The target is a putative lyase from bacteria.

Target sequence: MVTGIGHAAYGVSDLNASLRFYCGQLGLRKAFELHRDDGTLWIVYLYAGNRSFIELFPESEVPPQKGGSYRHLCLIVDDMAATLHAMKIAGLEPLNPPSVGKDGNTQAWVRDPDGNPIELMQIALDSDQARAVTAE

The starting design is a 66-residue minibinder: MPRGMTLLEYAREYLDRNPDVTAGRSPLFVIAEIKDAAVADGGAEVGPDSVDDEEYWAIYDEVEAR

Predicted structure:
Amino acid sequence: MVTGIGHAAYGVSDLNASLRFYCGQLGLRKAFELHRDDGTLWIVYLYAGNRSFIELFPESEVPPQKGGSYRHLCLIVDDMAATLHAMKIAGLEPLNPPSVGKDGNTQAWVRDPDGNPIELMQIALDSDQARAVTAE
Amino acid sequence: MPRGMTLLEYAREYLDRNPDVTAGRSPLFVIAEIKDAAVADGGAEVGPDSVDDEEYWAIYDEVEAR
């Protein structure tokens, strides 16, 4: 039985910039690394909570995403105002002010160093999404 | 923030005074707490703006080590 999303994966052109973004500015924790047989770094795993991860693959070049069926990654935040405050102190501003979407959830958008759109979402307790998780 | 203390120096003392503040918390939110406390204590030199990049990462390392 499928029980969750395990990870999203990104190629990154500047691993240190991506670690600063995902860990230093968004608060993910660097969990572990995998190396190839020749000892070169292959994958960095970042913990995103709820048994979920982001995989970062260091690459020399990362072409822009375009024209595919992939849209974006969404990361859940527990307190949008507190998260945006801490992000500002860490040097990151959202692309637009936070807003309440048609789903009733509060959203804000950032973009990672390689141009990938990242949605930040605070789930409202009375939203359809919140009810879908619980029986009540 | 007394006596011309840098934010990094303030952070070290804050972490010493509050040894449990890092438990189960992302350094992101611990640093925000420290910055807000520094603004409240000494104010004028430490605004609501971002922390200098080099100093932010130095504080981040202090928080992670504890």

The target's site comprises two helical stretches, one bearing Arg20 and Cys23 to Leu26, the other His85, Ala86 and Lys88 to Ala90, plus Gly27 in a loop. All structures and outcomes here are predictions, and real binding may differ. Each variant mutates the baseline, the best binder so far.

## Variant 1

What does Lys35His/Asp41Glu do? Both lie in the binder's second helix, where Lys35 rests against the target's Ile89 and Asp41 makes no lasting contact.

The pair outperforms the start in silico and becomes the baseline. His35 still meets Ile89 and Glu41 stays free, so the contacts do not explain the gain.

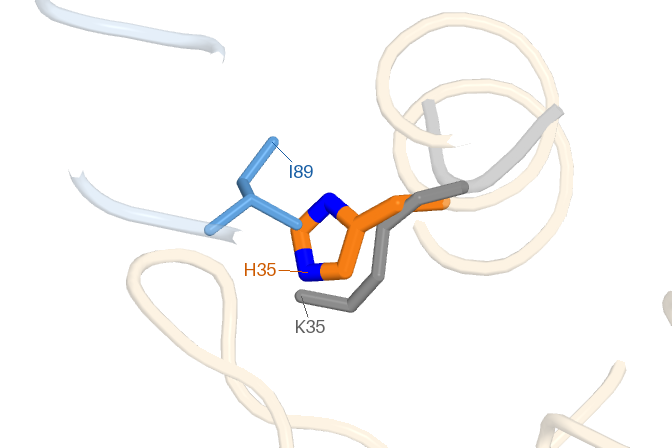
Lys35His beside target Ile89, with the old side chain gray, the new one orange and the target blue. Here and below, any dashes link polar atoms that lie close in one sampled model; the discussion ignores those that don't recur across predictions.

## Variant 2

How does Val51Ala/Asp53Thr fare? Loop residue Val51 shares a backbone hydrogen bond with target Ile89, while Asp53, in the third helix, grazes target Arg20.

It comes out behind in the prediction. Both contacts vanish and binder Asp49 stops leaning on target Lys88, although binder Glu54 gains a salt bridge to Arg20. The loop may have loosened.

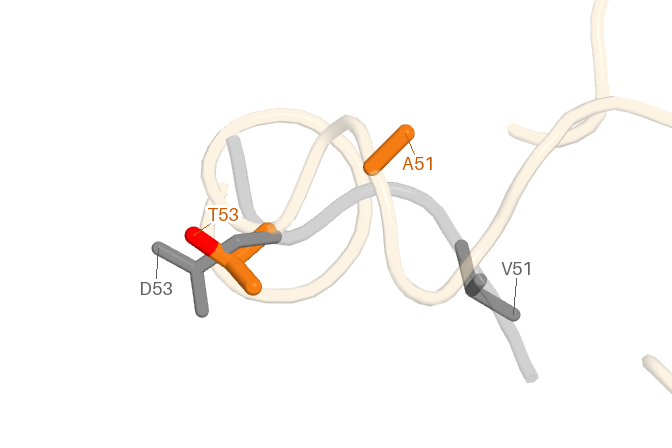
Val51Ala/Asp53Thr, with the old binder laid onto the new pose.

## Variant 3

What follows from Asp49Leu/Glu55Asp/Trp57Phe/Ala65Glu? In the loop, Asp49 forms a salt bridge with target Lys88 and a backbone hydrogen bond with Ile89. In the third helix, Trp57 covers target Arg20, Gly24 and Gln25, while Glu55 and Ala65 make no lasting contact.

Predicted binding diminishes sharply, and the binder cannot be placed reliably. Losing the charge at 49 or shrinking the ring at 57 could be responsible.

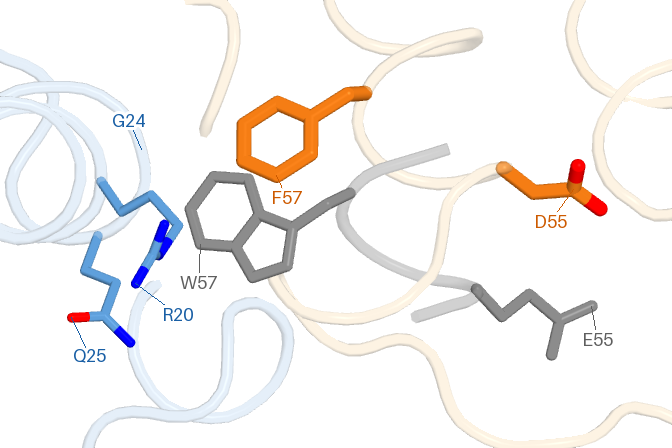
Trp57Phe and Glu55Asp, with target Arg20, Gly24 and Gln25.

## Variant 4

And Ile31Gln/Val51Leu? Ile31, in the second helix, has no regular target partner, and Val51 bonds through its backbone to target Ile89.

This variant falls far behind in the prediction, with its placement uncertain. Glutamine might disturb the binder's own core, or leucine might crowd the loop.

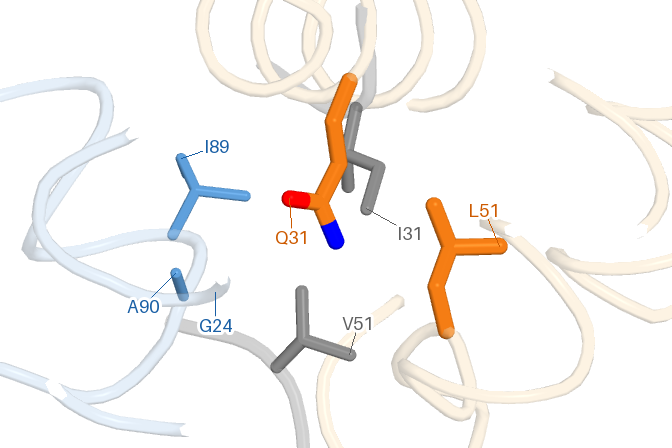
Ile31Gln/Val51Leu, with target Gly24, Ile89 and Ala90.

## Variant 5

What happens with Tyr56Glu? This third-helix tyrosine lies against target Ile89 and Ala90.

The variant underperforms heavily in silico and finds no dependable binding position. A charged carboxylate is probably a poor substitute for an aromatic ring on this nonpolar patch.

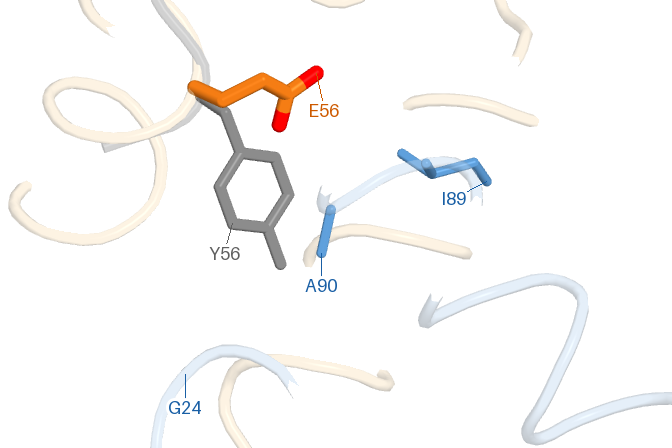
Tyr56Glu laid onto the earlier design's pose, with target Gly24, Ile89 and Ala90.

## Variant 6

How does Asp49Trp compare? Asp49 lies along target Lys88, pairs with its charge and bonds to the Ile89 backbone.

The mutation is predicted to diminish binding. Trp49 keeps the backbone bond and leans on Ile89, but the Lys88 contacts go, as does binder Val51's hydrogen bond. Added nonpolar surface apparently fails to repay those losses.

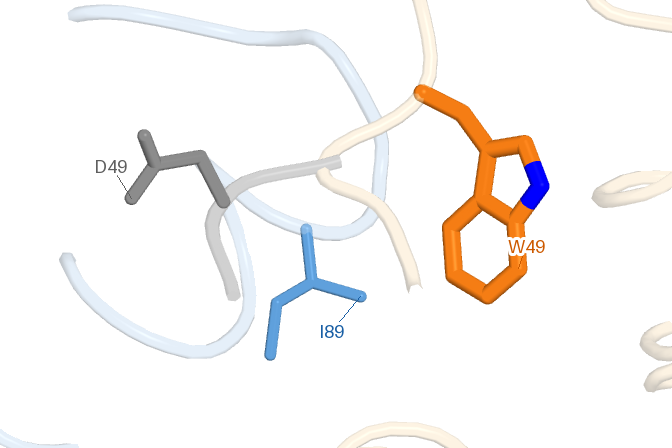
Asp49Trp and target Ile89, with the old binder laid onto the new pose.

## Variant 7

What about Leu28Trp/Phe29Asn, in the second helix? Leu28 nestles among target Gln25, Leu26, Gly27 and Ala86, and Phe29 touches target Thr83 and Ala86.

The pair comes out far behind, with no trustworthy predicted arrangement. Tryptophan may be too large for the leucine's niche, though the loss of Phe29 could also contribute.

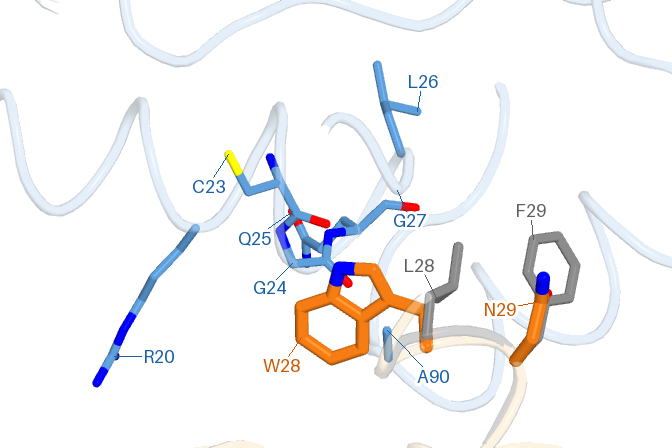
Leu28Trp/Phe29Asn laid onto the earlier design's pose, with target Arg20, Cys23 to Gly27 and Ala90.

## Variant 8

What does Ala32Val change? Ala32 faces target Ala86 from the second helix.

It is predicted to boost binding and is carried forward. Val32 reaches both Ala86 and Ile89, suggesting that its extra methyl groups fill a nonpolar gap. Binder Ser26 now touches target Gly27 and hydrogen-bonds to its backbone, while Phe29 loses its contacts and Val51 its backbone bond.

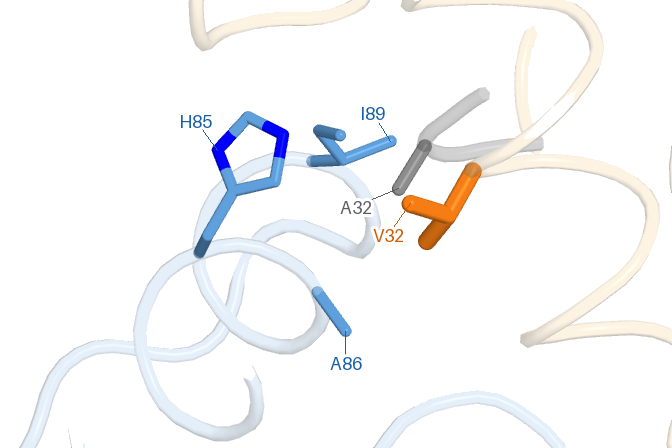
Ala32Val, with target His85, Ala86 and Ile89.

## Variant 9

How does Leu28Phe/Val51Leu/Trp57Tyr/Tyr60Glu perform? Leu28 occupies its niche and Val51 now rests on target Ile89. Trp57 spans target Arg20, Gly24 and Gln25, and Tyr60, also in the third helix, covers Gly24.

It underperforms severely in silico, leaving the docking unresolved. Four contact residues change together, so none can be singled out.

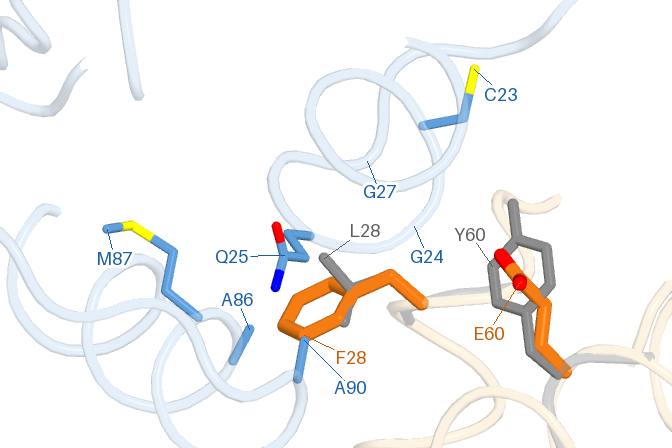
Leu28Phe and Tyr60Glu laid onto the earlier design's pose, with target Cys23 to Gln25, Gly27, Ala86 and Ala90.

## Variant 10

What comes of Ser26Asn/Leu28Arg/Val32Ala/Trp57Phe? Loop residue Ser26 bonds to target Gly27, Leu28 and Val32 share target Ala86, and Trp57 covers target Arg20, Gly24 and Gln25.

Predicted binding drops steeply, and no credible complex emerges. The variant undoes the valine's gain, and a charge in the leucine's niche plausibly adds to the cost.

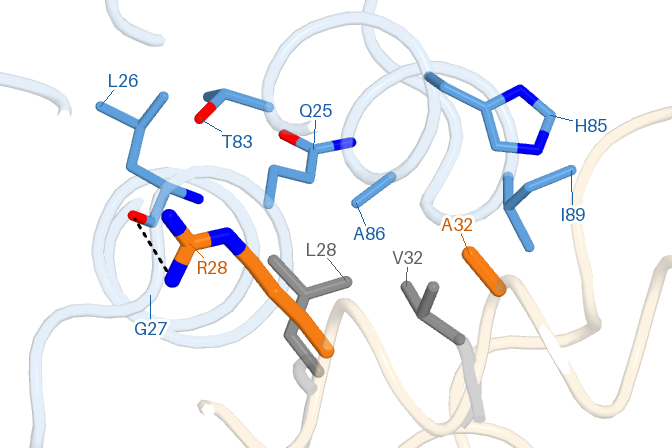
Leu28Arg and Val32Ala, with target Gln25 to Gly27, His85, Ala86 and Ile89.

## Variant 11

Where does Asp36Thr/Tyr60Trp land? Asp36, in the second helix, touches and hydrogen-bonds to target His85, while Tyr60 lies over target Gly24.

It lands far behind in the prediction. Trp60 still covers Gly24, but Thr36 loses His85 and binder Leu28 loses target Gln25. The missing hydrogen bond and the bulkier ring are both suspects.

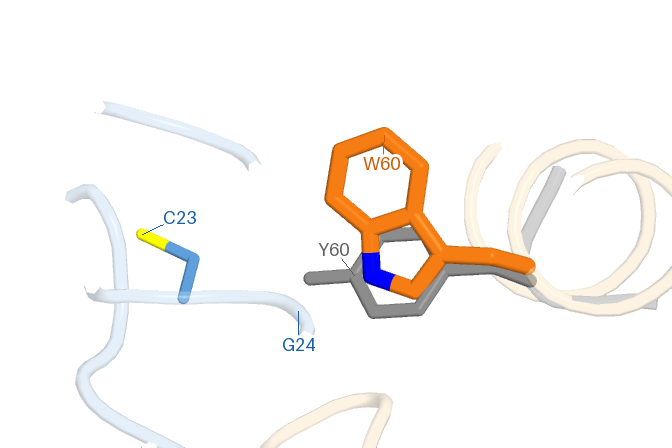
Tyr60Trp, with target Cys23 and Gly24.

## Variant 12

What is the effect of Pro27Ala/Ile31Leu/His35Tyr/Val51Ala? His35 and Val51 contact target Ile89, Ile31 skims it, and Pro27, in the second helix, has no target partner.

The set greatly underperforms in silico. Tyr35 and Leu31 keep similar contacts, while Ala51 trades Ile89 for a backbone bond to target Gly91. Binder Pro48 gains Ile89, but Ser26 and Asp49 let go of target Gly27 and Lys88, respectively, hinting at unfavorable loop shifts.

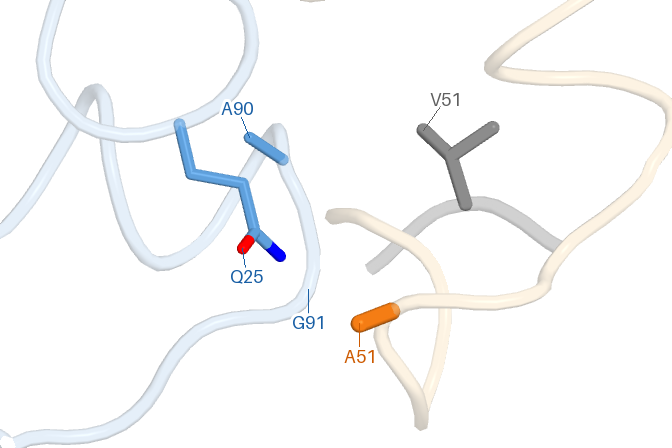
Val51Ala with target Gln25, Ala90 and Gly91, the old binder laid onto the new pose.

## Variant 13

What does Tyr60Val do? The tyrosine ring sits over target Gly24.

It is predicted to diminish binding substantially. Val60 makes no lasting contact, and binder Leu28 loses target Gln25. Glycine leaves the target's backbone exposed, and valine is probably too short to cover it.

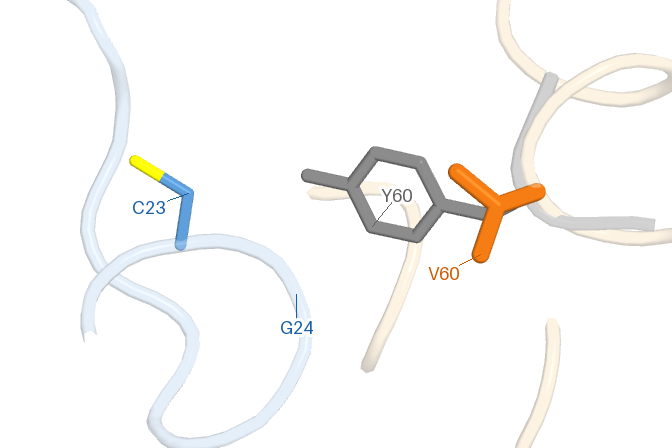
Tyr60Val, with target Cys23 and Gly24.

## Variant 14

How about Asp49Trp/Tyr56Gln? Asp49 pairs with target Lys88. Tyr56 rests on target Ile89 and Ala90 and hydrogen-bonds to the Gly24 backbone.

The pair trails far behind in the prediction, without a reliable placement. Trp49 was already unfavorable alone, and removing the ring that links both target helices likely compounds the loss.

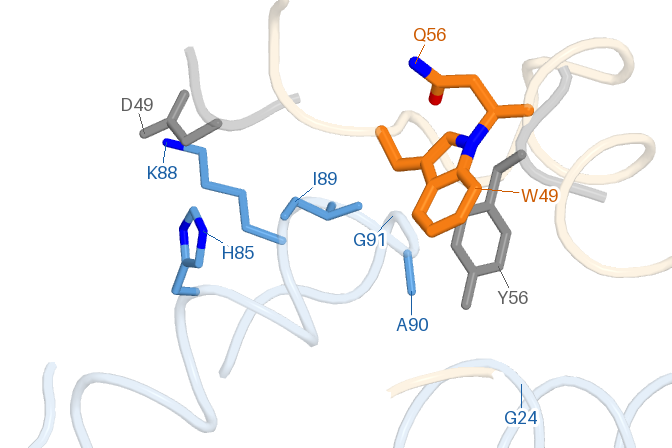
Asp49Trp/Tyr56Gln laid onto the earlier design's pose, with target Gly24, His85 and Lys88 to Gly91.

## Variant 15

What results from Gly4Arg/Phe29Met/Gly47Glu/Asp53Thr? Phe29 and the two loop glycines make no lasting target contact, and Asp53 only brushes target Gly91.

This combination comes out ahead in the prediction and becomes the baseline. None of the new residues holds a target contact, and binder Ser26 loses its hydrogen bond, so the interface offers no explanation. Replacing flexible glycines might steady the binder.

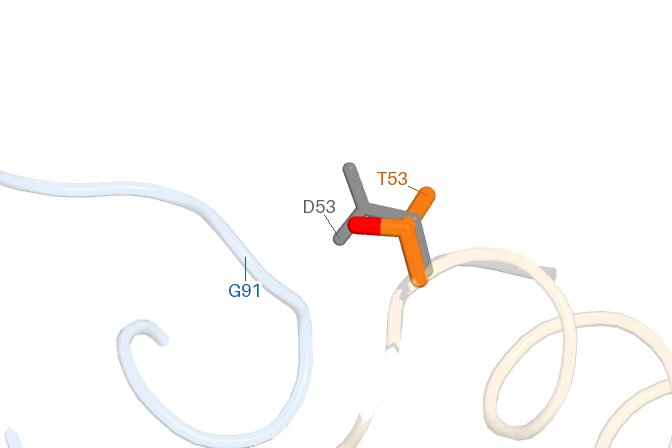
Asp53Thr, with target Gly91.

## Variant 16

How does Tyr60Leu fare? Tyr60 still covers target Gly24.

The variant underperforms in silico. Leu60 only grazes Gly24, and binder Leu28 again loses target Gln25. Leucine probably reaches farther than valine but cannot match a flat ring.

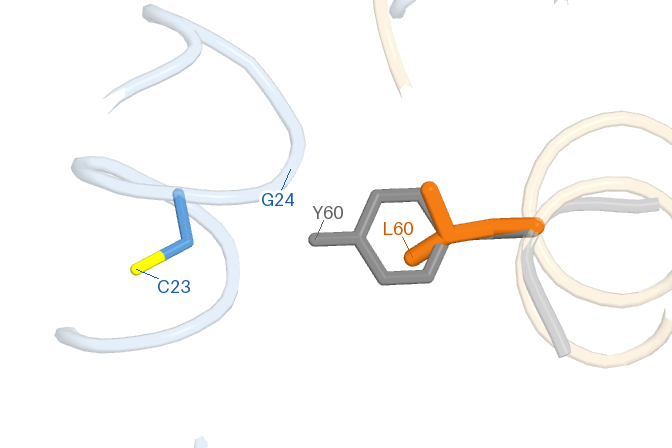
Tyr60Leu, with target Cys23 and Gly24.

## Variant 17

What does Leu28Tyr bring? Leu28 sits among target Gln25, Leu26, Gly27 and Ala86.

Predicted binding falls markedly. Tyr28 keeps those partners, adds target Gly24 and hydrogen-bonds to the Gln25 backbone, while binder Ser26 loses target Gly27. The ring may wedge the surfaces apart despite its extra contacts.

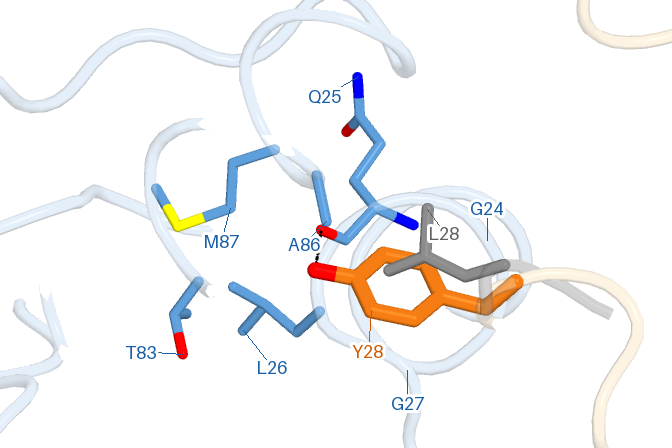
Leu28Tyr, with target Gly24 to Gly27, Thr83, Ala86 and Met87.

## What the predictions favor

The best design is variant 15, carrying Gly4Arg/Phe29Met/Ala32Val/Lys35His/Asp41Glu/Gly47Glu/Asp53Thr. It far outperforms the start in silico, with a confidently modelled interface.

Final sequence: MPRRMTLLEYAREYLDRNPDVTAGRSPLMVIVEIHDAAVAEGGAEVEPDSVDTEEYWAIYDEVEAR

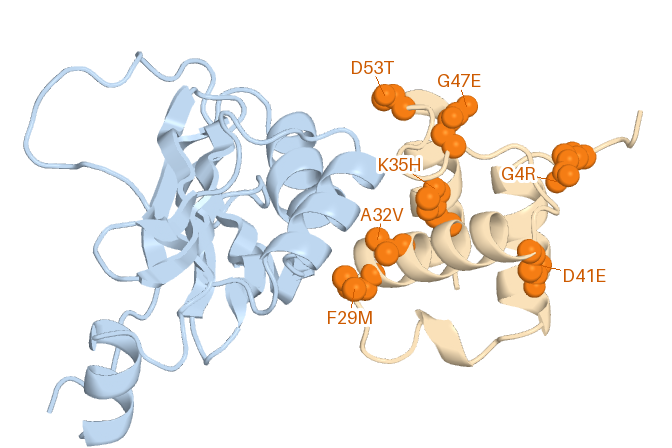
The final complex, with the target pale blue, the binder pale orange and side chains that differ from the start as orange spheres.

The predictions favor compact nonpolar side chains on the binder's second helix: leucine at 28, between target Gln25 to Gly27 and Ala86, and valine at 32, against target Ala86 and Ile89. On the third helix they favor aromatic rings: Tyr56 linking target Gly24 to Ile89 and Ala90, Tyr60 over Gly24, and Trp57 across Arg20, Gly24 and Gln25.

Around this core, binder Asp36 hydrogen-bonds to target His85, Asp49 meets Lys88, Ser26 touches Gly27, and His35 and Val51 rest on Ile89. Of these positions, only 49 was changed alone, and Trp57 too was altered only in combinations.

The predictions argue against aromatic bulk at binder position 28, glutamate in place of Tyr56, smaller aliphatic residues at 60 and tryptophan at 49.